# Refining a minibinder against a KaiC domain-containing protein

The minibinder covered a surface of its target, a KaiC domain-containing protein, where a largely hydrophobic strand lay among helices bearing both nonpolar and charged side chains. All structures here were predicted, and every verdict on binding was computed from them rather than measured.

Target sequence: MTRISSGIPALDEMLNGGFMPASSILLRGAPGTGKTTFAFQFLIEGLCQNPPQSGLLVAFEEFPESLYRDAASLGWDLKAFESSGLLQIMFTSPEVFLHSLSSPESTLTRRIHDYNIQRIALDSLTHFTRLTTNTHELRDLYNRIINGVRREGLTGLYLGEEMRSDFTIDEKGRLSFIVDCLLLLRYLEIDSAVERAITVLKMRSSDHDKQIHRFNIEASDEPHAPRIHIGPALQGKAGLLAGLTERRIISNVRSTQ

Starting binder sequence: SKEERERVLAVLVAAQDELGFYVPPELRKDAAKIIKAGKRGELTAAEVRRQLREAKEKYEASQ

In silico complex, binder last:
């Protein structure tokens, strides 16, 4: 079974070769940690494959220009990728997306088939919280999305907000059990500087790197170059997964388990 | 209500089908007005679709 490249060489190594095909990936992180950049990288990598893997980005933004501007700030001209016919960007609402995904006759379903779309990214699952305050109902909506995408044979990258609060207790735990791969993006304080870090928390049916790695986001002139650069694993850090401001701790007490 | 939610969804689906995945900036104000009227029940989904088609054709003719 051929693995699906994330577009980030170090991440592919951490995933023991990349994502499993037609799998579900939840990427959680607080605002500003780079979730949308990962989505761009994932989809654009598909376009670089031989043969190309067509991609679909589903965006729930009211003003699409901000998405194009964000990509342009990293050196990506999304309009150029769209004009090739290999990238589709659907600006829509959560309720219309759910309906379209369930309907064999929808424009969405027709484009998935006609353009042989293989990769999808949803930006973001957070927008579905406005459809219901009932936690059970929200979990059912997420199940319908993930299963609908799997039914179409797509490799799905779902962007989610990192929550620390008690008001999302069922949502976080249940969604993590449903997906095949769980990635966490987080801010850390290392040596008096704020850094971005990534951890692979779950990878079904594959071994994976369990360490925490720093990463940087940098623009590039090269259309296909990675914008995300993952560094070596962090050593001797405590409390990093708890979401706390990291402090250097001399002992390895937390890691003795 | 369930009937109201189904009516609103029908309006939104009709709009998505007519406008596609991306709405040009010049069309957005007119489209939003038509969709809002449909969501308020002032227009049926069929009327929303027709008016969106007319607005879209006017925009395309101006290019």
């Amino acid at each position: 079974m051929t693995r699906i490249s994330s577009g980030i060489p170090a991440l592919d190594e951490m995933l023991n070769g990349g994502f499993m095909p037609a799998s579900s990936i939840l990427l959680r992180g607080a605002p500003g940690t780079g979730k949308t950049t990962f989505a761009f990288q994932f989809l654009i990598e598909g376009l670089c494959q031989n043969p190309p893997q067509s991609g679909l980005l589903v965006a729930f933004e009211e003003f699409p220009e901000s998405l194009y501007r964000d990509a342009a700030s990293l050196g990506w001209d999304l309009k150029a990728f769209e004009s090739s016919g290999l990238l589709q960007i659907m600006f829509t609402s959560p309720e219309v997306f759910l309906h379209s995904l369930s309907s064999p006759e929808s424009t969405l379903t027709r484009r998935i088939h006609d353009y042989n779309i293989q990769r999808i990214a949803l930006d973001s699952l957070t927008h579905f919280t406005r459809l219901t305050t009932n936690t059970h109902e929200l979990r059912d909506l997420y199940n319908r999305i993930i299963n609908g995408v799997r039914r179409e044979g797509l490799t799905g990258l779902y962007l989610g907000e990192e929550m620390r609060s008690d008001f999302t207790i069922d949502e976080k735990g249940r969604l993590s059990f449903i997906v095949d791969c769980l990635l966490l993006l987080r801010y850390l304080e290392i040596d008096s500087a704020v850094e971005r870090a990534i951890t692979v928390l779950k990878m079904r049916s594959s071994d994976h790197d369990k360490q925490i790695h720093r990463f940087n986001i940098e623009a590039s002139d090269e259309p296909h170059a990675p914008r995300i650069h993952i560094g070596p694993a962090l050593q001797g850090k405590a409390g990093l997964l708890a979401g706390l401001t990291e402090r250097r701790i001399i002992s390895n007490v937390r890691s003795t388990q | 209500s369930k009937e109201e939610r189904e009516r609103v969804l029908a309006v939104l689906v009709a709009a998505q089908d007519e406008l596609g995945f991306y709405v040009p900036p010049e069309l957005r104000k007119d489209a939003a007005k038509i969709i809002k009227a449909g969501k308020r029940g002032e227009l049926t989904a069929a009327e929303v679709r027709r008016q969106l088609r007319e607005a879209k054709e006017k925009y395309e003719a101006s290019q």

On the binder's first helix, L9 and L12 lay against target E95, L12 also met V96, and V13 touched H99. Binder Q16 rested on target M90 and V96 and hydrogen-bonded to T92. In the following loop, F21 sat among target Q88, I89, M90, L108 and R111, its backbone hydrogen-bonded to that of F91. Binder Y22 touched target P64 and F91 and hydrogen-bonded to E65. From the second helix, R28 met target P64 and formed a salt bridge with E65.

## Mutant 1: L12I+R28G

In predicted binding, L12I+R28G fell far short of the starting design. The mutant could not be placed reliably on the target. Glycine removed the side chain that had paired with target E65, and β-branched isoleucine may have fitted E95 and V96 less well than leucine. Either could have been responsible.

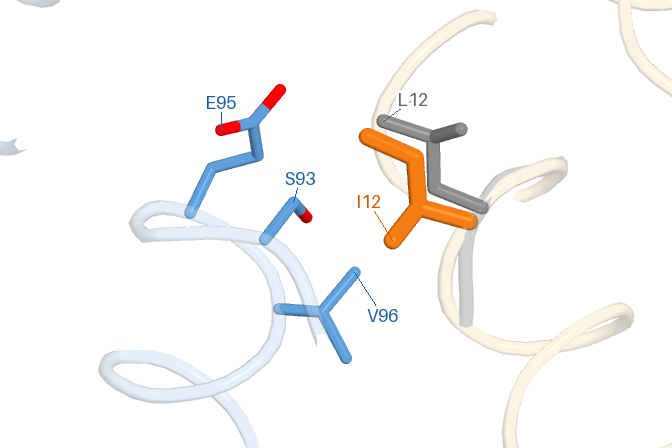
L12I overlaid on the earlier pose, with the old side chain gray, the new one orange, and target S93, E95 and V96 blue. These views use one predicted model apiece and draw its polar contacts as dashes; the text goes by what most predictions agree on, which may be fewer bonds.

## Mutant 2: L9F+Q16L

The modelled interface after L9F+Q16L was plausibly much less stable than the starting one. No dependable binding mode emerged. Leucine could not reproduce the hydrogen bond from binder Q16 to target T92, and a rigid ring at position 9 may have crowded target E95.

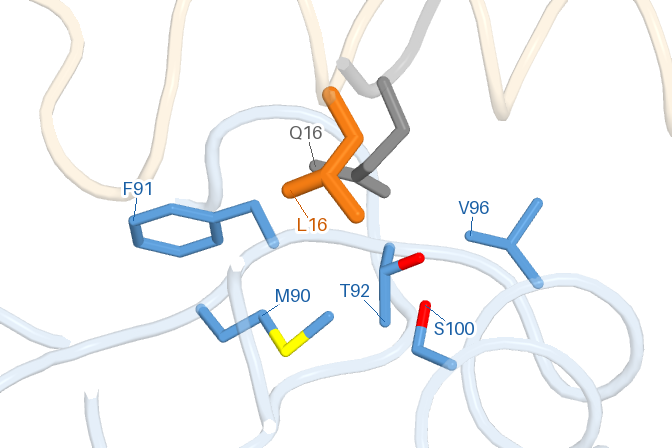
Q16L beside target M90, F91, T92 and V96.

## Mutant 3: Q16F+D17E+R28E

Versus the starting design, Q16F+D17E+R28E was predicted to be a far weaker binder. F16 still met target M90 and V96 but lacked the hydrogen bond to T92, and binder L12 slipped off V96. Reversing the charge at position 28 removed the salt bridge to target E65. The longer E17 reached target S106 and hydrogen-bonded to T107, which D17 had only grazed, but this apparently did not cover the losses.

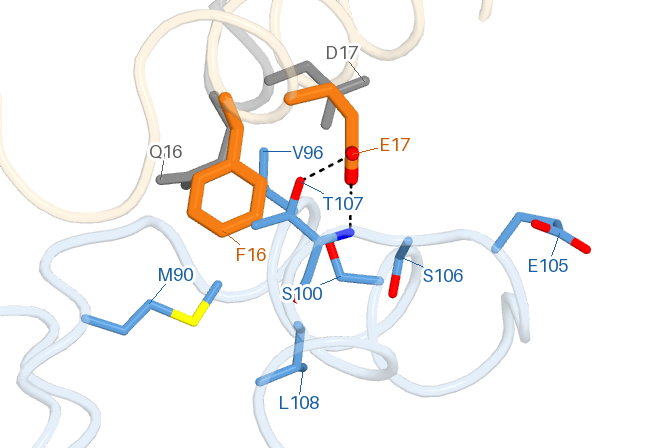
Q16F and D17E near target M90, V96, S106 and T107.

## Mutant 4: L9Y+F21W

The computed outcome of L9Y+F21W was a large loss of binding relative to the start. Both mutations added bulk, one beside target E95 and the other in the pocket around M90 and L108. Crowding was possible, but the pose was too uncertain to locate the problem.

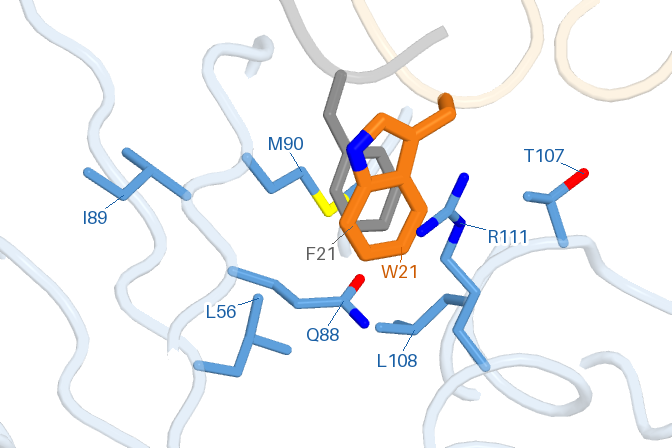
F21W among target L56, I89, M90, L108 and R111.

## Mutant 5: F21W+P25A+R28E

F21W+P25A+R28E underperformed the starting design in predicted binding. Tryptophan occupied the phenylalanine's pocket, reaching target L56 and T107 while giving up Q88 and I89. P25A removed only a glancing contact with target E65. Binder E28, however, lost the arginine's hold on target P64 and E65 and merely brushed E62. An acid facing this acidic patch was a plausible cause of the decline.

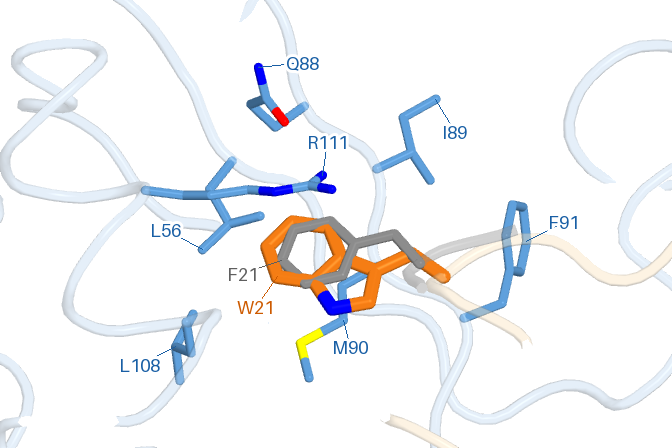
F21W with target L56, M90, F91, L108 and R111.

## Mutant 6: F21W+K36R+R40Y

After F21W+K36R+R40Y, the interface was predicted to be more stable than at the start, and this mutant became the best design so far. W21 again reached target L56 and T107, while keeping I89, M90, L108, R111 and the backbone bond to F91. As in mutant 5, binder Q16 moved from target M90 toward F91 and T92, and binder L12 left V96.

Positions 36 and 40 made no lasting contact before or after. The larger indole ring may therefore have helped by filling the pocket more fully, this time with binder L9 and R28 intact, although it was never tested alone.

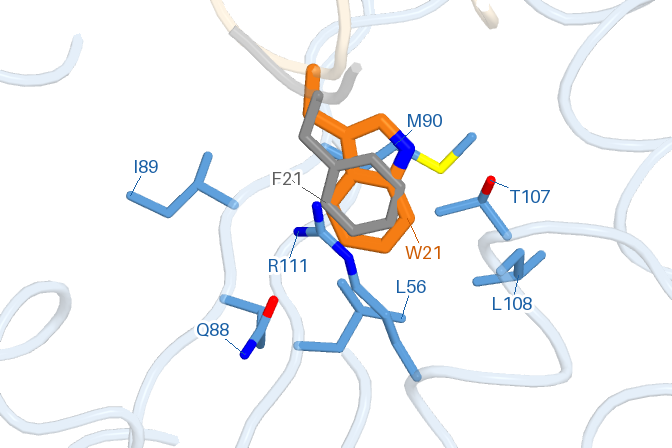
F21W surrounded by target L56, I89, M90, T107, L108 and R111.

## Mutant 7: L12E+V23T+L27F

Against the best design so far, L12E+V23T+L27F was expected to bind far more weakly. L12 had offered a neutral surface to target E95. E12 hydrogen-bonded to target S93 but brought a negative charge close to E95, suggesting repulsion. Binder L9 also lost contact with target H99, and Q16 no longer pressed against T92. Positions 23 and 27 stayed off the interface, though they may have affected the fold.

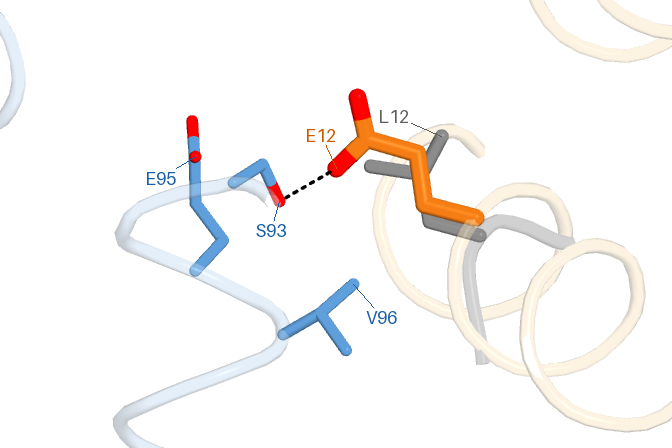
L12E next to target S93, E95 and V96.

## Mutant 8: K29Q+K39D

The predicted outcome of K29Q+K39D was a gain in binding over the best design so far, and both mutations were kept. Neither lysine had engaged the target steadily. Now the binder shifted, with Q29 lying on target F63 and P64, and D39 hydrogen-bonding to S93 and the backbone of E95. A short carboxylate is a good acceptor for hydroxyl and backbone NH groups, which may have offset the nearby charge of E95.

The shift reorganized the interface. Binder R36 now hydrogen-bonded to the target backbone at A59 through E62 and at T92, Y40 met target P94 and R130, and R28 turned to target Y68, E82 and I89. On the first helix, R5 paired with target E95, while L9 and L12 settled on V96. In exchange, W21 lost its backbone bond to target F91, and Y22 left P64 and E65.

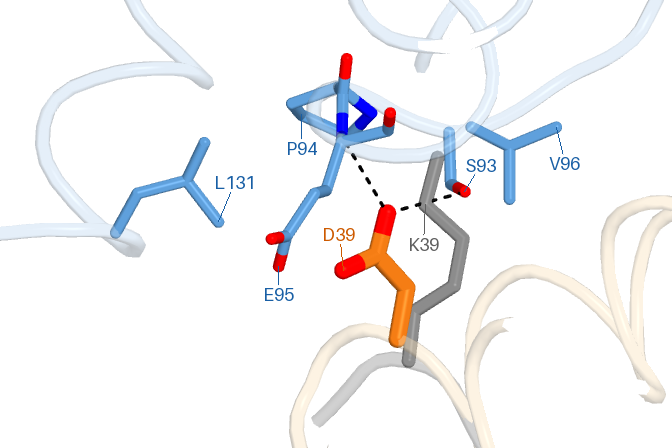
K39D near target S93, P94 and E95, with the old binder overlaid on the new pose.

## Mutant 9: Y22F+Q29S

The modelled binding of Y22F+Q29S lagged far behind that of the best design so far. No trustworthy pose was found. Y22 had rested against target E82 and now lost its hydroxyl, while serine was probably too short to replace Q29 against target F63 and P64. These modest contacts did not readily explain so large a drop.

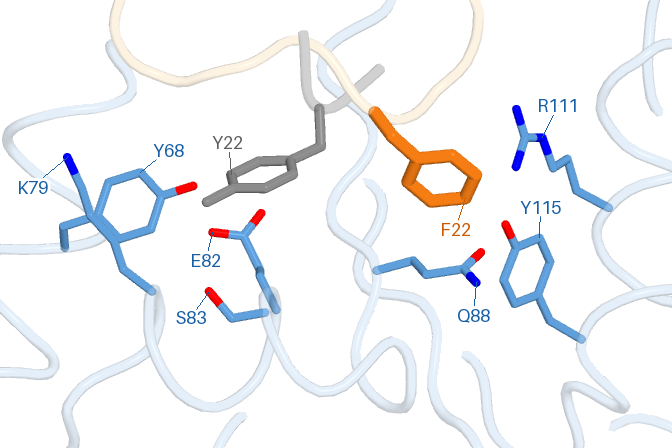
Y22F near target Y68, K79, E82 and S83.

## Mutant 10: R36E+D39K

The computed interface after R36E+D39K was plausibly less stable than that of the best design so far. Both positions disengaged. Glutamate could not donate the arginine's hydrogen bonds to target backbone carbonyls, nor could lysine accept one from the backbone of E95. The binder shifted and recovered its earlier loop contacts with target F91, P64 and E65, while losing the R5 salt bridge and the grip of L9 and L12 on V96. This suggested that R36, D39 or both supported the newer pose.

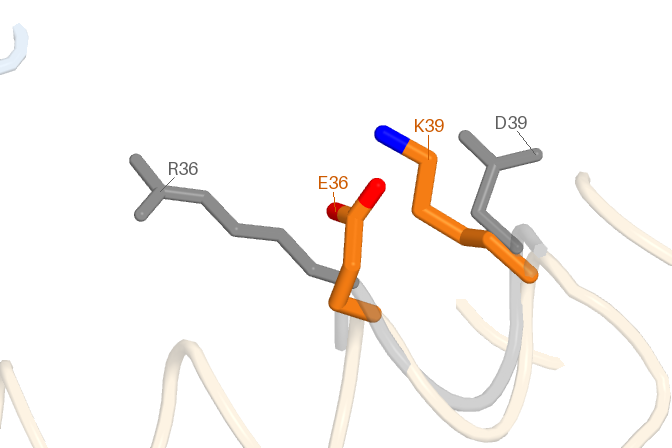
R36E and D39K, with the old binder overlaid on the new pose.

## Mutant 11: R28N+E42D

Compared with the best design so far, R28N+E42D was predicted to be much the weaker binder. Its position on the target was unresolved. R28 had lain across target F91, formed a salt bridge with E82, and hydrogen-bonded to Y68 and the backbone of I89. Short, neutral asparagine could hardly do all this, making it a likelier cause than the change at binder E42, which had only skimmed target R130.

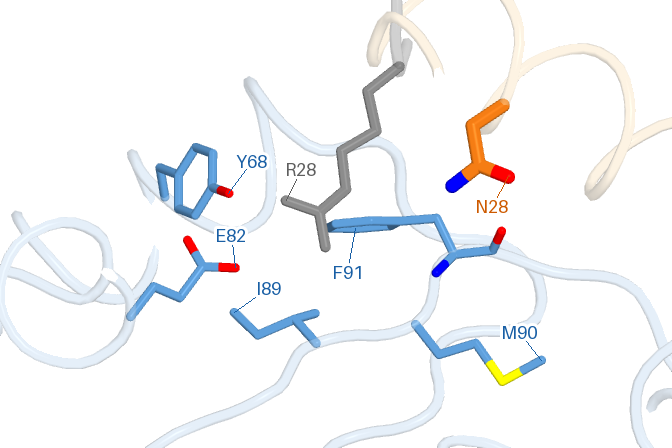
R28N overlaid on the earlier pose, with target Y68, E82, I89 and F91.

## Mutant 12: R36Y+Y40K

The expected result of R36Y+Y40K was a large loss of binding relative to the best design so far. The mutant had no well-defined placement. Tyrosine lacked the guanidinium group through which R36 had bonded to the target backbone. Lysine removed the ring that had covered target P94 and R130, and may also have been repelled by R130.

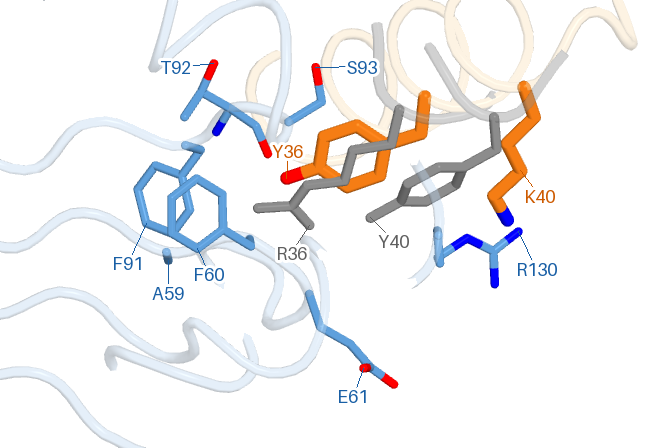
R36Y and Y40K overlaid on the earlier pose, with target A59, F60, E61, T92 and R130.

## Mutant 13: L12I+Q16D+R28P

L12I+Q16D+R28P greatly underperformed the best design so far in predicted binding. The binder took a different pose in which none of the new residues held the target. Gone were the contact of L12 with target V96, the bond from Q16 to T92, and the network around binder R28. Proline may also have distorted the second helix.

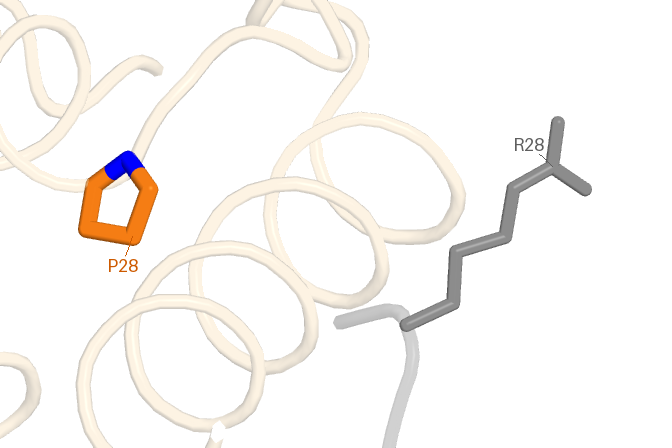
R28P, with the old binder overlaid on the new pose.

## Mutant 14: W21Q+Q29R

After W21Q+Q29R, the interface was modelled as less stable than that of the best design so far. Q21 hydrogen-bonded to target Q88 and still touched R111, but abandoned the hydrophobic L56, I89, M90 and L108. R29 kept the contacts with target F63 and P64 and added a salt bridge to E65. An ion pair, which competes with water, seemingly could not repay the loss of the buried ring.

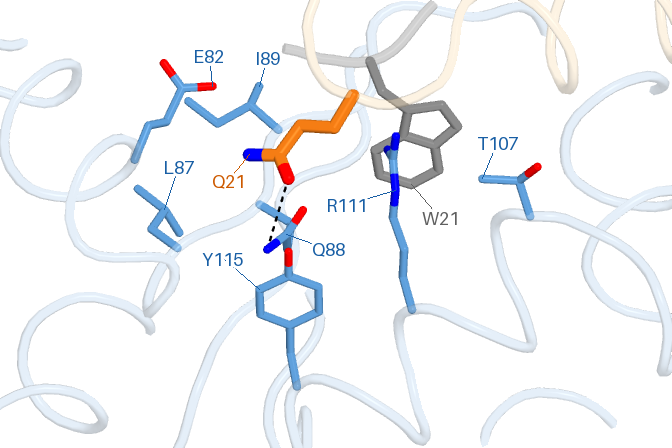
W21Q beside target Q88, I89, T107 and R111.

## Mutant 15: V13I+L27F+R36Y

Versus the best design so far, V13I+L27F+R36Y was computed to be a far weaker binder. No reliable complex was obtained. V13I was a small enlargement beside target H99, and L27 had not engaged the target. Losing the hydrogen bonds of R36 was the most direct explanation, consistent with mutants 10 and 12, although L27F had also featured in the decline of mutant 7.

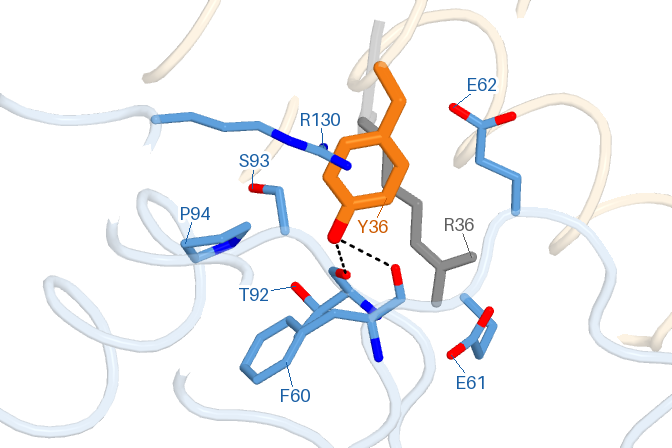
R36Y near target F60, E61, E62, T92 and S93.

## Mutant 16: Y22I+P24D

The predicted outcome of Y22I+P24D was a gain in binding over the best design so far, and both mutations were kept. I22 gave up the tyrosine's contact with target E82, and position 24 remained off the interface. Elsewhere, binder D17 gained a hydrogen bond to the backbone of target T107, while Q16 no longer pressed against T92 but kept its hydrogen bond. The contacts did not clearly explain the gain, which may have reflected an adjustment of the loop.

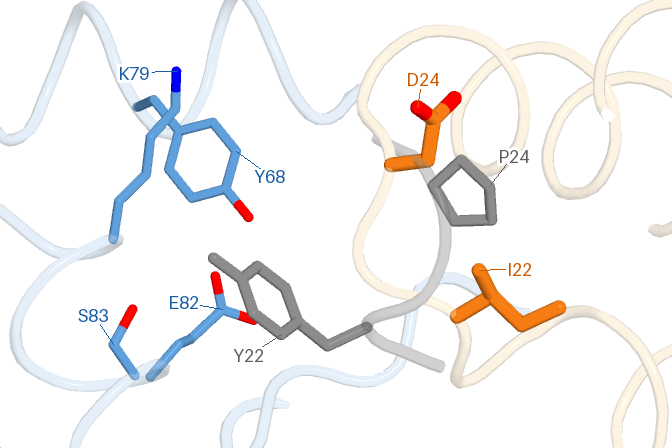
Y22I and P24D near target Y68, K79, E82 and S83.

## The resulting design

Mutant 16 was the best overall and was predicted to bind far better than the starting design. It carried F21W+Y22I+P24D+K29Q+K36R+K39D+R40Y.

Final binder sequence: SKEERERVLAVLVAAQDELGWIVDPELRQDAAKIIRAGDYGELTAAEVRRQLREAKEKYEASQ

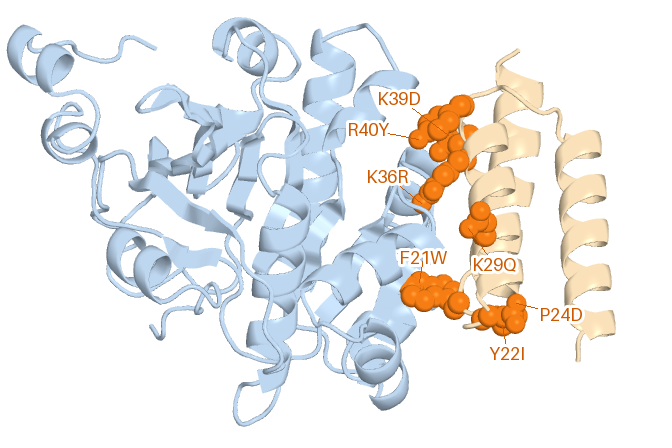
The final complex, with the target pale blue, the binder pale orange, and side chains that differ from the start as orange spheres.

## What the predictions favored

Because mutations always came in groups, the preferences at single positions remained inferences. In the binder's loop, the predictions favored a large aromatic residue at 21, with tryptophan filling the pocket of target L56, M90, T107, L108 and R111. On the first helix they favored leucines at 9 and 12 against target V96, and glutamine at 16 to combine packing with a hydrogen bond to T92. Binder R5 and D17 added polar links to target E95 and T107, respectively.

On the second helix, they favored arginine at 28 for target Y68, E82 and F91, and arginine at 36 for the backbone around F60 and T92. Glutamine at 29 covered target F63, aspartate at 39 accepted hydrogen bonds from S93 and the E95 backbone, and tyrosine at 40 lay against P94 and R130.

The changes to avoid, judging by the predicted losses, were replacing either of those arginines, putting an aromatic ring at 9 or an acid at 12, removing the amide at 16, and exchanging the ring at 21 for a polar side chain. Net charge alone was a poor guide: acids at 12 and 39 both approached target E95, but only the one that also bonded to its backbone belonged to a design with improved predicted binding.